# Reading a minibinder interface on a Faecalibacterium Tat pathway signal sequence domain protein

The target, a Tat pathway signal sequence domain protein from Faecalibacterium: MKEMNRREFLTLSGAAVVALSLAGCGGPSAPPAPPANGEAAKVLEAINLYRKNAGVDEPLTMDDGLKSAAELTMKIAKGEIKYDAAAGLALAAAFDDYNKIGAPIGFYDDGTRVVPVCVYSEDVELMALTLPLQVDEFDKNNLASPVFKLVNIQTFELSGVTYWVAVIADRKK

The starting design, a 65-residue minibinder: SSELQRLISEFKARQEEVIPTAEFPKRTAIIEFIEFVKLLREKGLFTKEAQKELMDYMEDAMKRA

Co-folded model of the target and the binder:
């Protein structure tokens, strides 16, 4: 199936389990370093906890200039736009001002459809714990790489589940 | 504790039943694991030892999913 049926996807997921994750929708933004919503700030904290546990003490920093790339990644993960050559060119253009770009994180493409994979939880330690189970080895290694310095994160809801996506880069040119 | 070992055994049994039949095994496994960890934490049973056992299991299960 080029696109998986969202009903089938959610039916198999145990929707009752996922409903508890919704209670974690964030409030207002935390102090000056955080992004535009509280959920993205918690995801950033979880990513940086994961990095610290993997031996990378330097935290990623939220970068507003990466927002358009993260929003495009979010639309792809939601199935709002197709993950094709045009989407790839749009992503490349969004990264034009940055050094070293990691692949977009937060969805899986099985050859027929795109599936969001990174589940949000208000519990930062639980997000950090489950992160390496949710992404492939390439993304896991990139998230824990000292090469990347900057990140942007978007969250979104599909059928009662809150997910996140991220884009990472080295510093601006 | 016998309650912790029983709960872990029941969780693993459910994972082994659902994973081969689920349309989205990896996502289903993760969502159920998240809920199980929350349950253990509510009961005060999510020790470092439990975490290690469960993470070792989940890493292997995800490879099979």
């Amino acid at each position: 199936m080029k696109e998986m049926n969202r009903r089938e996807f959610l039916t198999l997921s145990g929707a009752a389990v996922v409903a508890l994750s919704l209670a974690g929708c964030g409030g207002p933004s935390a102090p000056p370093a955080p992004p535009a919503n509280g959920e993205a700030a918690k995801v950033l904290e979880a990513i940086n906890l994961y990095r610290k546990n993997a031996g990378v003490d330097e935290p990623l920093t939220m970068d507003d200039g990466l927002k358009s790339a993260a929003e495009l990644t979010m639309k792809i993960a939601k199935g709002e736009i197709k993950y094709d050559a045009a989407a790839g060119l749009a992503l490349a253009a969004a990264f034009d001002d940055y050094n070293k770009i990691g692949a977009p994180i937060g969805f899986y493409d099985d050859g027929t459809r795109v599936v969001p994979v990174c589940v949000y939880s208000e519990d930062v330690e639980l997000m950090a714990l489950t992160l390496p189970l949710q992404v492939d080895e390439f993304d896991k290694n990139n998230l824990a790489s000292p090469v990347f310095k900057l990140v942007n994160i978007q969250t979104f809801e599909l059928s009662g589940v809150t997910y996140w996506v991220a884009v990472i880069a080295d510093r601006k040119k | 504790s016998s309650e912790l070992q029983r709960l872990i055994s029941e969780f693993k049994a459910r994972q082994e039943e659902v994973i081969p039949t689920a349309e989205f095994p990896k996502r289903t496994a993760i969502i159920e694991f998240i809920e199980f960890v929350k349950l253990l934490r509510e009961k005060g049973l999510f020790t470092k030892e439990a975490q290690k056992e469960l993470m070792d299991y989940m890493e292997d299960a995800m490879k099979r999913a």

The site centers on a target helix carrying E125, L126, L129, T130, L133 and Q134, flanked by loop residues such as V119 and D123 and strand residues such as V161 and Y163. The binder meets it with helices 2 and 3. All structures and effects on binding here are computed, and none has been checked by experiment.

Each variant is made from and compared with the working design, meaning the best one so far, which is initially the starting sequence.

## The salt bridge and the target's leucines

R41N with M62L is expected to be a far weaker binder. Binder R41, on helix 2, forms a salt bridge with target D123, while M62 on helix 3 only grazes target L133. Asparagine lacks arginine's charge and reach, a plausible cause, but the variant has no reliable pose in which to check this.

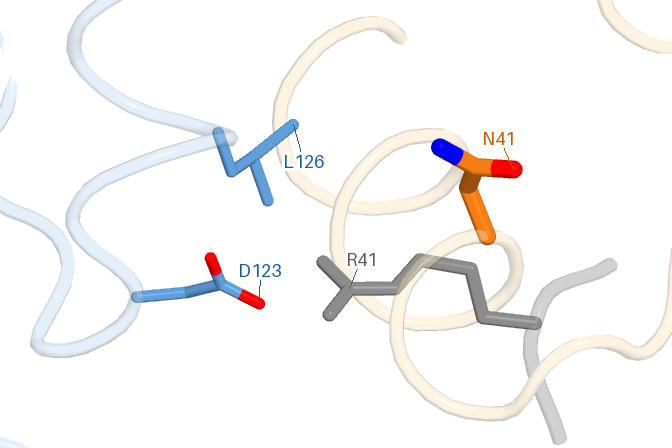
R41N is laid onto the earlier design's pose, with the old side chain gray, the new one orange, and target D123 and L126 blue. The close-ups each come from a single predicted structure, whose polar contacts are dashed; the text goes by what most predictions agree on, which may be fewer bonds.

K38T with M55Y underperforms in silico. On helix 2, threonine loses the contact lysine makes with target L126, while on helix 3, tyrosine keeps methionine's partners, target L129 and L133. The pose shifts toward target R113 and P116, and binder F33 and M58 let go of target L133. The new contacts, including a salt bridge from binder E23, apparently fail to repay those losses.

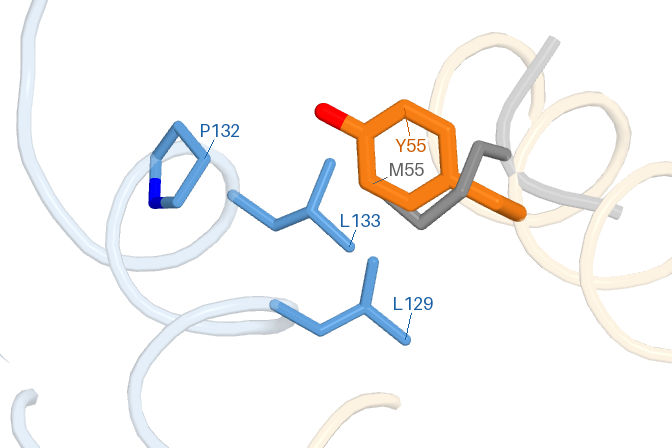
M55Y is shown beside target L129, P132 and L133.

I31T with M55W is computed to be strongly unfavorable. Binder I31 on helix 2 has only a glancing contact with target V119, whereas M55 lies against target L129 and L133. Tryptophan may be too bulky for that spot, although no dependable pose emerges to confirm it.

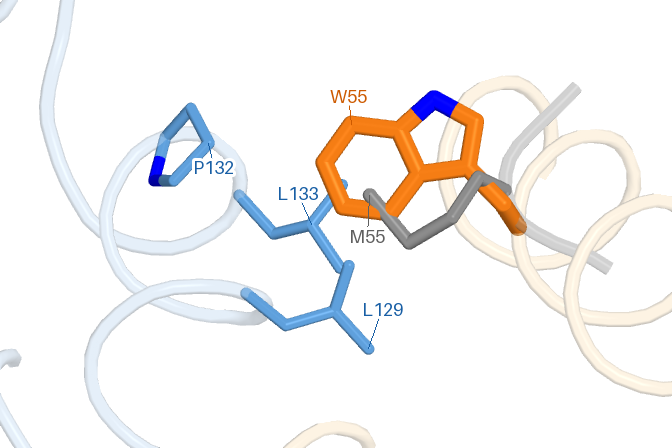
M55W appears with target L129, P132 and L133.

F24M with M55F is expected to hurt. In the binder loop, methionine settles against target V115, which F24 only skims, and F55 retains target L129 and L133. The pose shifts, letting binder R27 hydrogen-bond to the backbone of target P116. These contacts do not explain the decline, though the rigid rings tried at 55 may all fit less well than flexible methionine.

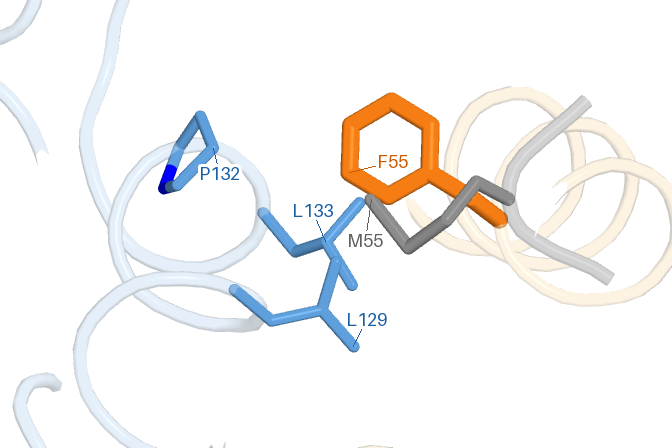
M55F is drawn next to target L129, P132 and L133.

## Helix 2 and the loop before it

E23F with I31W underperforms by a wide margin in silico. Both original residues are peripheral: binder E23, in the loop, brushes target M1, and I31 brushes target V119. Large aromatics could crowd this edge, but the variant cannot be placed with confidence.

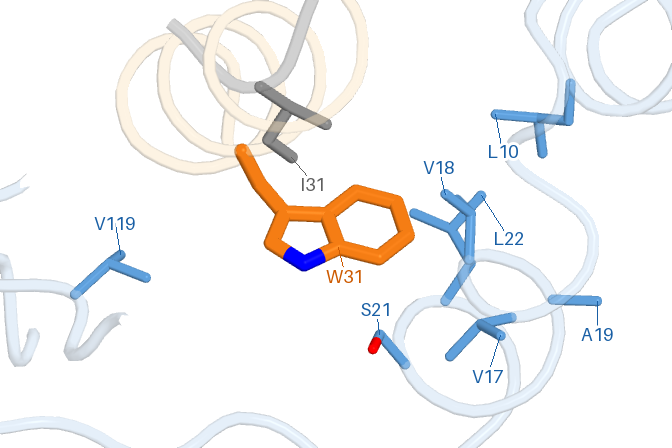
I31W is shown among target residues including V17, V18, L22 and V119.

F33N with K38N is expected to be a much weaker binder. In the working design, F33 covers target T130 and L133, and K38 leans on target L126. Short, polar asparagines replace both an aromatic ring and lysine's hydrocarbon stem, so lost hydrophobic surface may explain why no convincing pose remains.

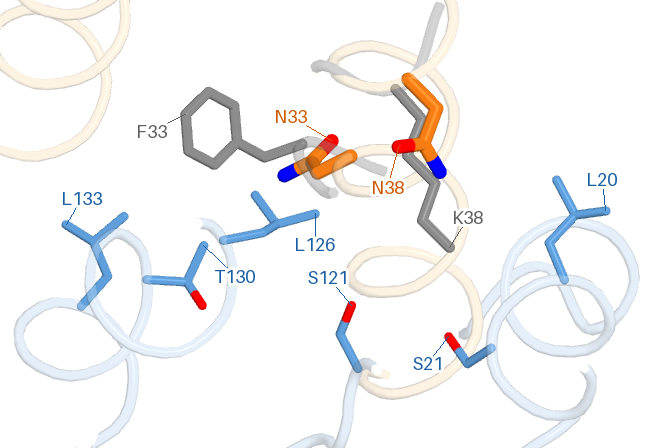
K38N and F33N are laid onto the earlier design's pose, near target residues including L126, T130 and L133.

## Around the binding face

Q15M with D56E outperforms the starting sequence in silico and becomes the working design. Neither binder position, 15 on helix 1 or 56 on helix 3, touches the target consistently before or after, so direct contacts offer no explanation. The pose does shift. Glutamate generally suits helices better than aspartate, which makes an effect through the fold possible, but neither edit is tested alone.

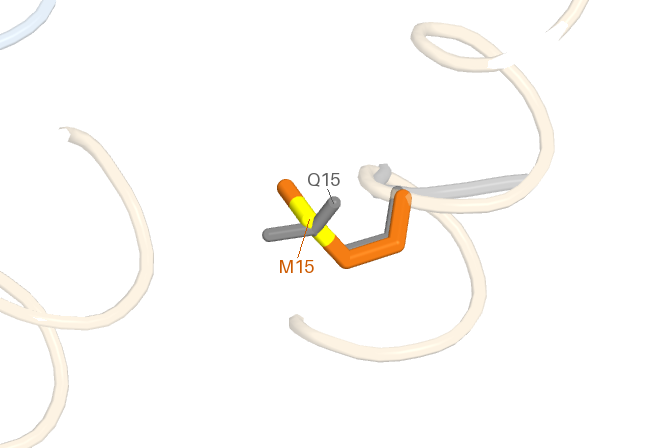
Q15M is shown with the old binder laid onto the new pose and no target residue close enough to draw.

A29L with L39F is expected to help, and both helix 2 edits are carried forward alongside Q15M and D56E. Neither new side chain holds a lasting target contact, and position 39 gives up target L12. As the pose shifts, binder I30 gains target T130, binder F33 gains target L129, and binder R27 moves its packing from target Y163 to V161. Binder F24 and I31 release target V115 and V119, respectively. The benefit may be indirect, with helix 2 seated better along the target helix.

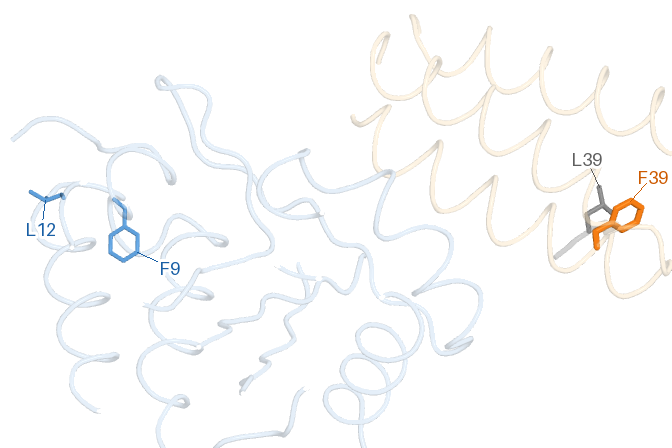
L39F appears with target F9 and L12.

## The start of helix 2 and the target's strands

R27W with Q51L is computed to be far less favorable than this updated working design. Binder R27 rests against target V161 and hydrogen-bonds to Y163. Tryptophan instead meets target F9 and Y163 in a different pose, without that bond. On helix 3, L51 keeps glutamine's contact with target L129, so the more visible disruption is at 27, although either edit could contribute.

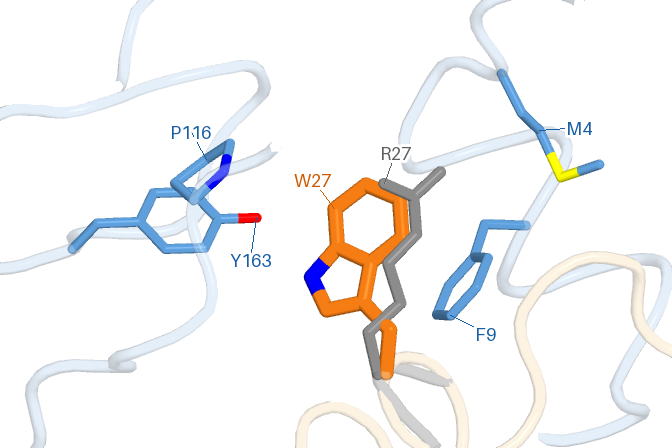
R27W is shown with target M4, F9, P116 and Y163, the old binder laid onto the new pose.

I30T with E59F is expected to hurt substantially. Binder I30 nestles among target V119, T130, L133 and Q134, and the smaller, more polar threonine retains only V119 and Q134. On helix 3, F59 keeps target L133 and adds P132. The shifted pose also parts binder R27 from target V161. Extra packing at the rim seems a poor exchange for a well-filled center.

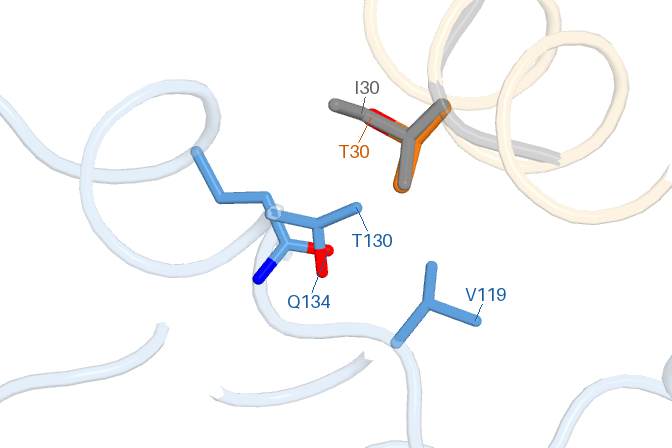
I30T is drawn with target V119, T130 and Q134, the old binder laid onto the new pose.

R27K with K38R is expected to be a weaker binder. Both edits preserve charge, yet K27 merely rests on target Y163, losing the hydrogen bond and target V161. Binder R38 still reaches target L126, but the shift separates binder I34 from that leucine and binder I30 from target T130. Arginine's length and broad hydrogen-bonding tip may matter more at 27 than charge alone.

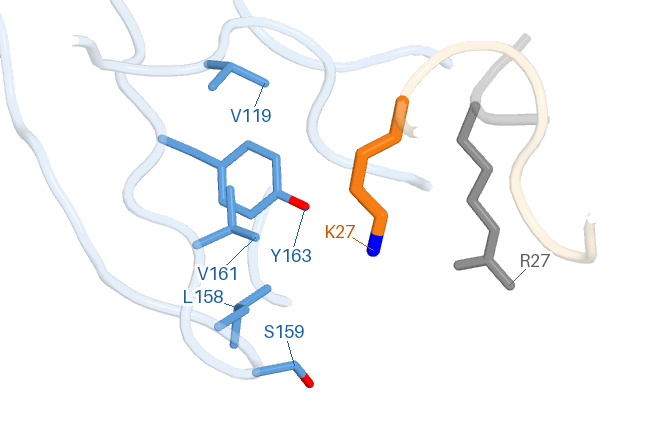
R27K appears with target V119, L158, S159, V161 and Y163.

I30L with I34L underperforms sharply in silico. Binder L30 holds target L133 and Q134 but loses V119 and T130, while binder L34, a turn further along, adds target V119 to its L126 contact. The binder adopts a different pose. Leucine and isoleucine are equal in size and similarly hydrophobic, which suggests that where the side chain branches matters at one or both positions.

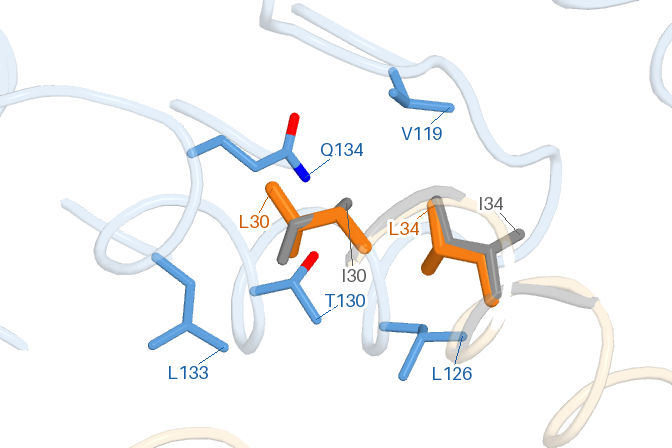
I30L and I34L are shown with target V119, L126, T130, L133 and Q134, the old binder laid onto the new pose.

I30H with K38Y is computed to be highly unfavorable. Histidine brings a polar ring to the space isoleucine fills between target V119 and the target helix, and tyrosine replaces a flexible chain beside target L126. Poor fit is a reasonable guess, though there is no trustworthy pose to inspect.

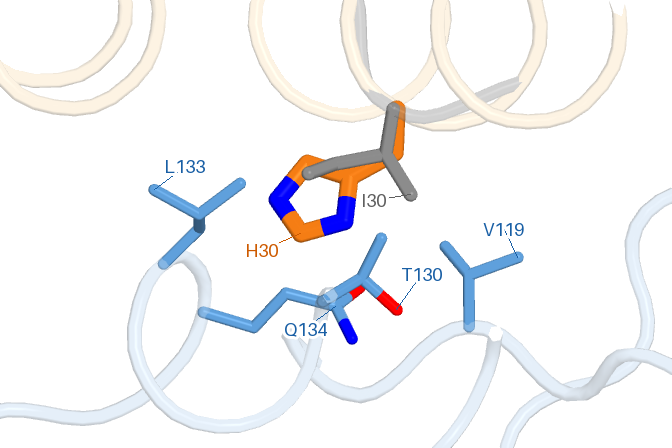
I30H is laid onto the earlier design's pose beside target V119, T130, L133 and Q134.

R27L with Q51M is computed to be unfavorable. Binder L27 touches target Y163, but its side chain cannot hydrogen-bond and it loses target V161. Binder M51 keeps target L129. In the shifted pose, binder F24 gains target V17, R113 and V115, while binder I30 loses target T130 and binder F33 loses target L129 and L133. Loop contacts again appear unable to replace a grip on the target helix.

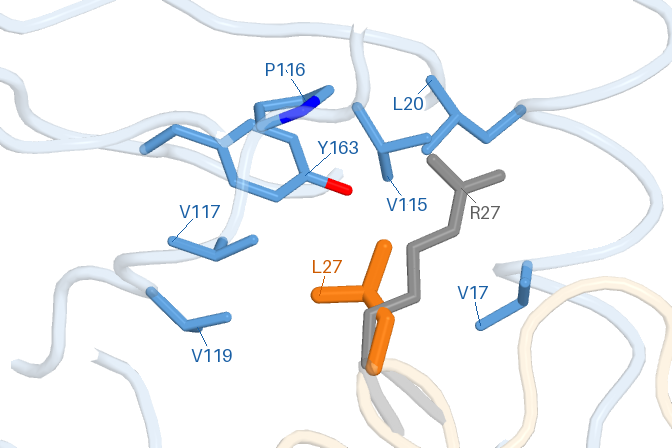
R27L is drawn near target residues including V115, P116 and Y163, the old binder laid onto the new pose.

## Helix 3 and its neighbors along the leucines

K38R with M62R is expected to be a far weaker binder. R38 now only skims target L126, while binder R62 keeps the contact methionine has with target L133 in the working design. The shift costs binder R27, I30 and F33 their respective contacts with target V161, T130 and L129. Charge beside a leucine may be unwelcome. K38R also appears in a milder loss, which casts suspicion on M62R without isolating it.

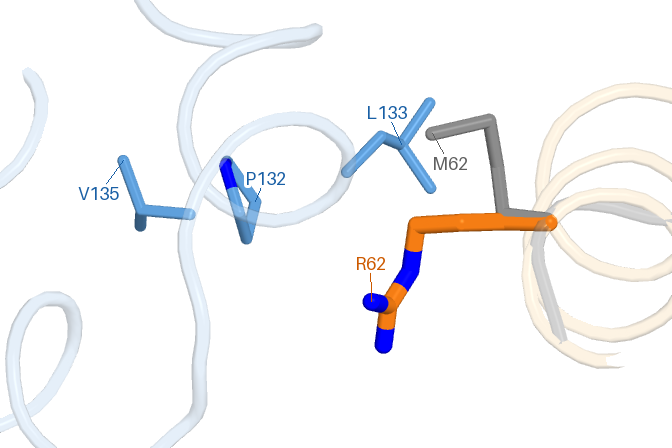
M62R is shown with target P132, L133 and V135, the old binder laid onto the new pose.

R27K with M58R greatly underperforms in silico. In a different pose, binder K27 sits against target V115, away from arginine's partners V161 and Y163. Binder R58 keeps methionine's packing against target L133 and adds hydrogen bonds to the backbone of L133 and V135. Those bonds seemingly cannot offset the rearrangement, or the possible cost of partly burying a charge.

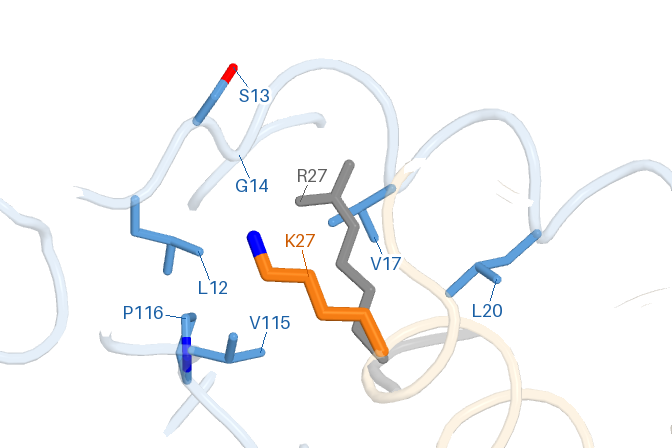
R27K appears near target residues including V17, V115 and P116, the old binder laid onto the new pose.

R41Y with Q51M is expected to hurt a great deal. In the working design, R41 forms salt bridges with target D123 and E125 and lies along L126. Tyrosine has no stable target contact, binder M51 only grazes target L126 and L129, and the pose is different. As with R41N, leaving this acidic patch without a positive partner is a likely contributor.

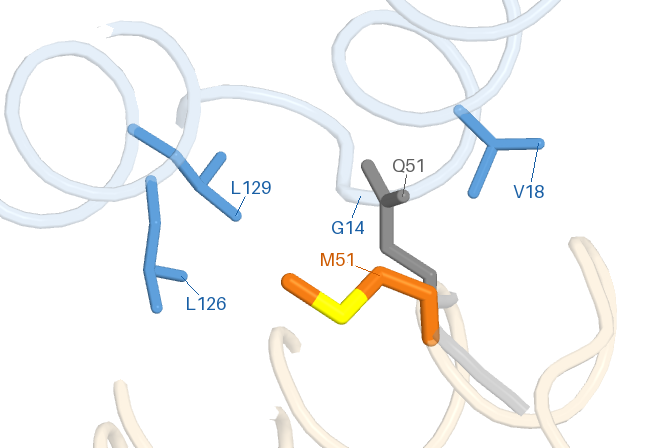
Q51M is drawn with target G14, V18, L126 and L129, the old binder laid onto the new pose.

Q51L with M55V is computed to be strongly unfavorable. Both binder positions still meet target L129, but the short valine no longer spans to L133. The pose shifts, and binder R27, F33 and R41 lose their packing against target V161, L133 and L126, respectively. Taken with the aromatic replacements, this suggests that 55 needs both reach and flexibility.

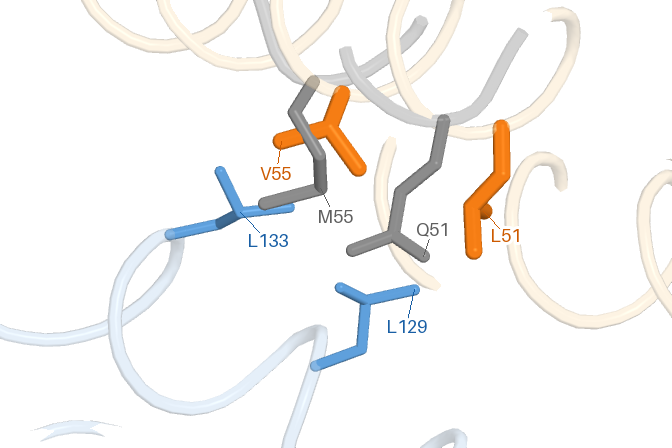
M55V and Q51L are shown beside target L129 and L133.

## The interface as a whole

The best design of the series carries Q15M, A29L, L39F and D56E, and is expected to be a much stronger binder than the start, with a confidently modeled interface.

Its sequence: SSELQRLISEFKARMEEVIPTAEFPKRTLIIEFIEFVKFLREKGLFTKEAQKELMEYMEDAMKRA

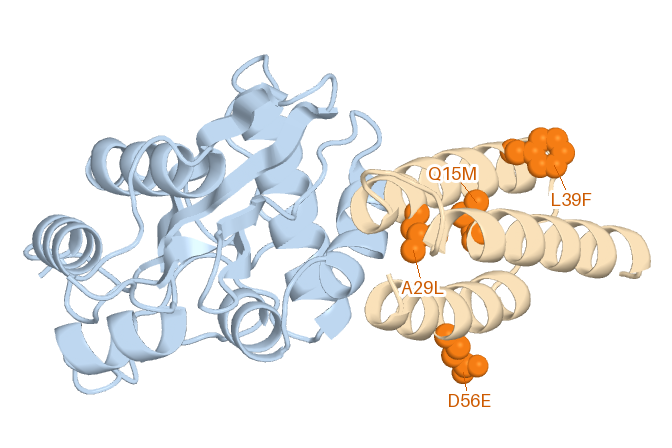
The whole final complex shows the target in pale blue, the binder in pale orange, and side chains that differ from the start as orange spheres.

The predictions favor a closely fitted, mostly hydrophobic face along the target helix. On binder helix 2, that means a beta-branched isoleucine at 30, an aromatic ring at 33 across target L129, T130 and L133, and I34, V37 and K38 against target L126. On helix 3, it means Q51 beside target L129, a flexible M55 bridging target L129 and L133, and binder M58, E59 and M62 around L133. Arginine is favored at both ends, with binder R27 reaching target V161 and Y163 and binder R41 pairing with target D123 and E125.

The predictions disfavor replacing either arginine, putting rings or a short side chain at 55, making 30 or 33 polar, adding charge at 58 or 62, and trading central packing for peripheral contacts. Because the edits come in pairs, these single-position preferences are inferences. The favored variants leave the central contact residues intact and alter positions around them, which appears to improve how the binding face sits on the target.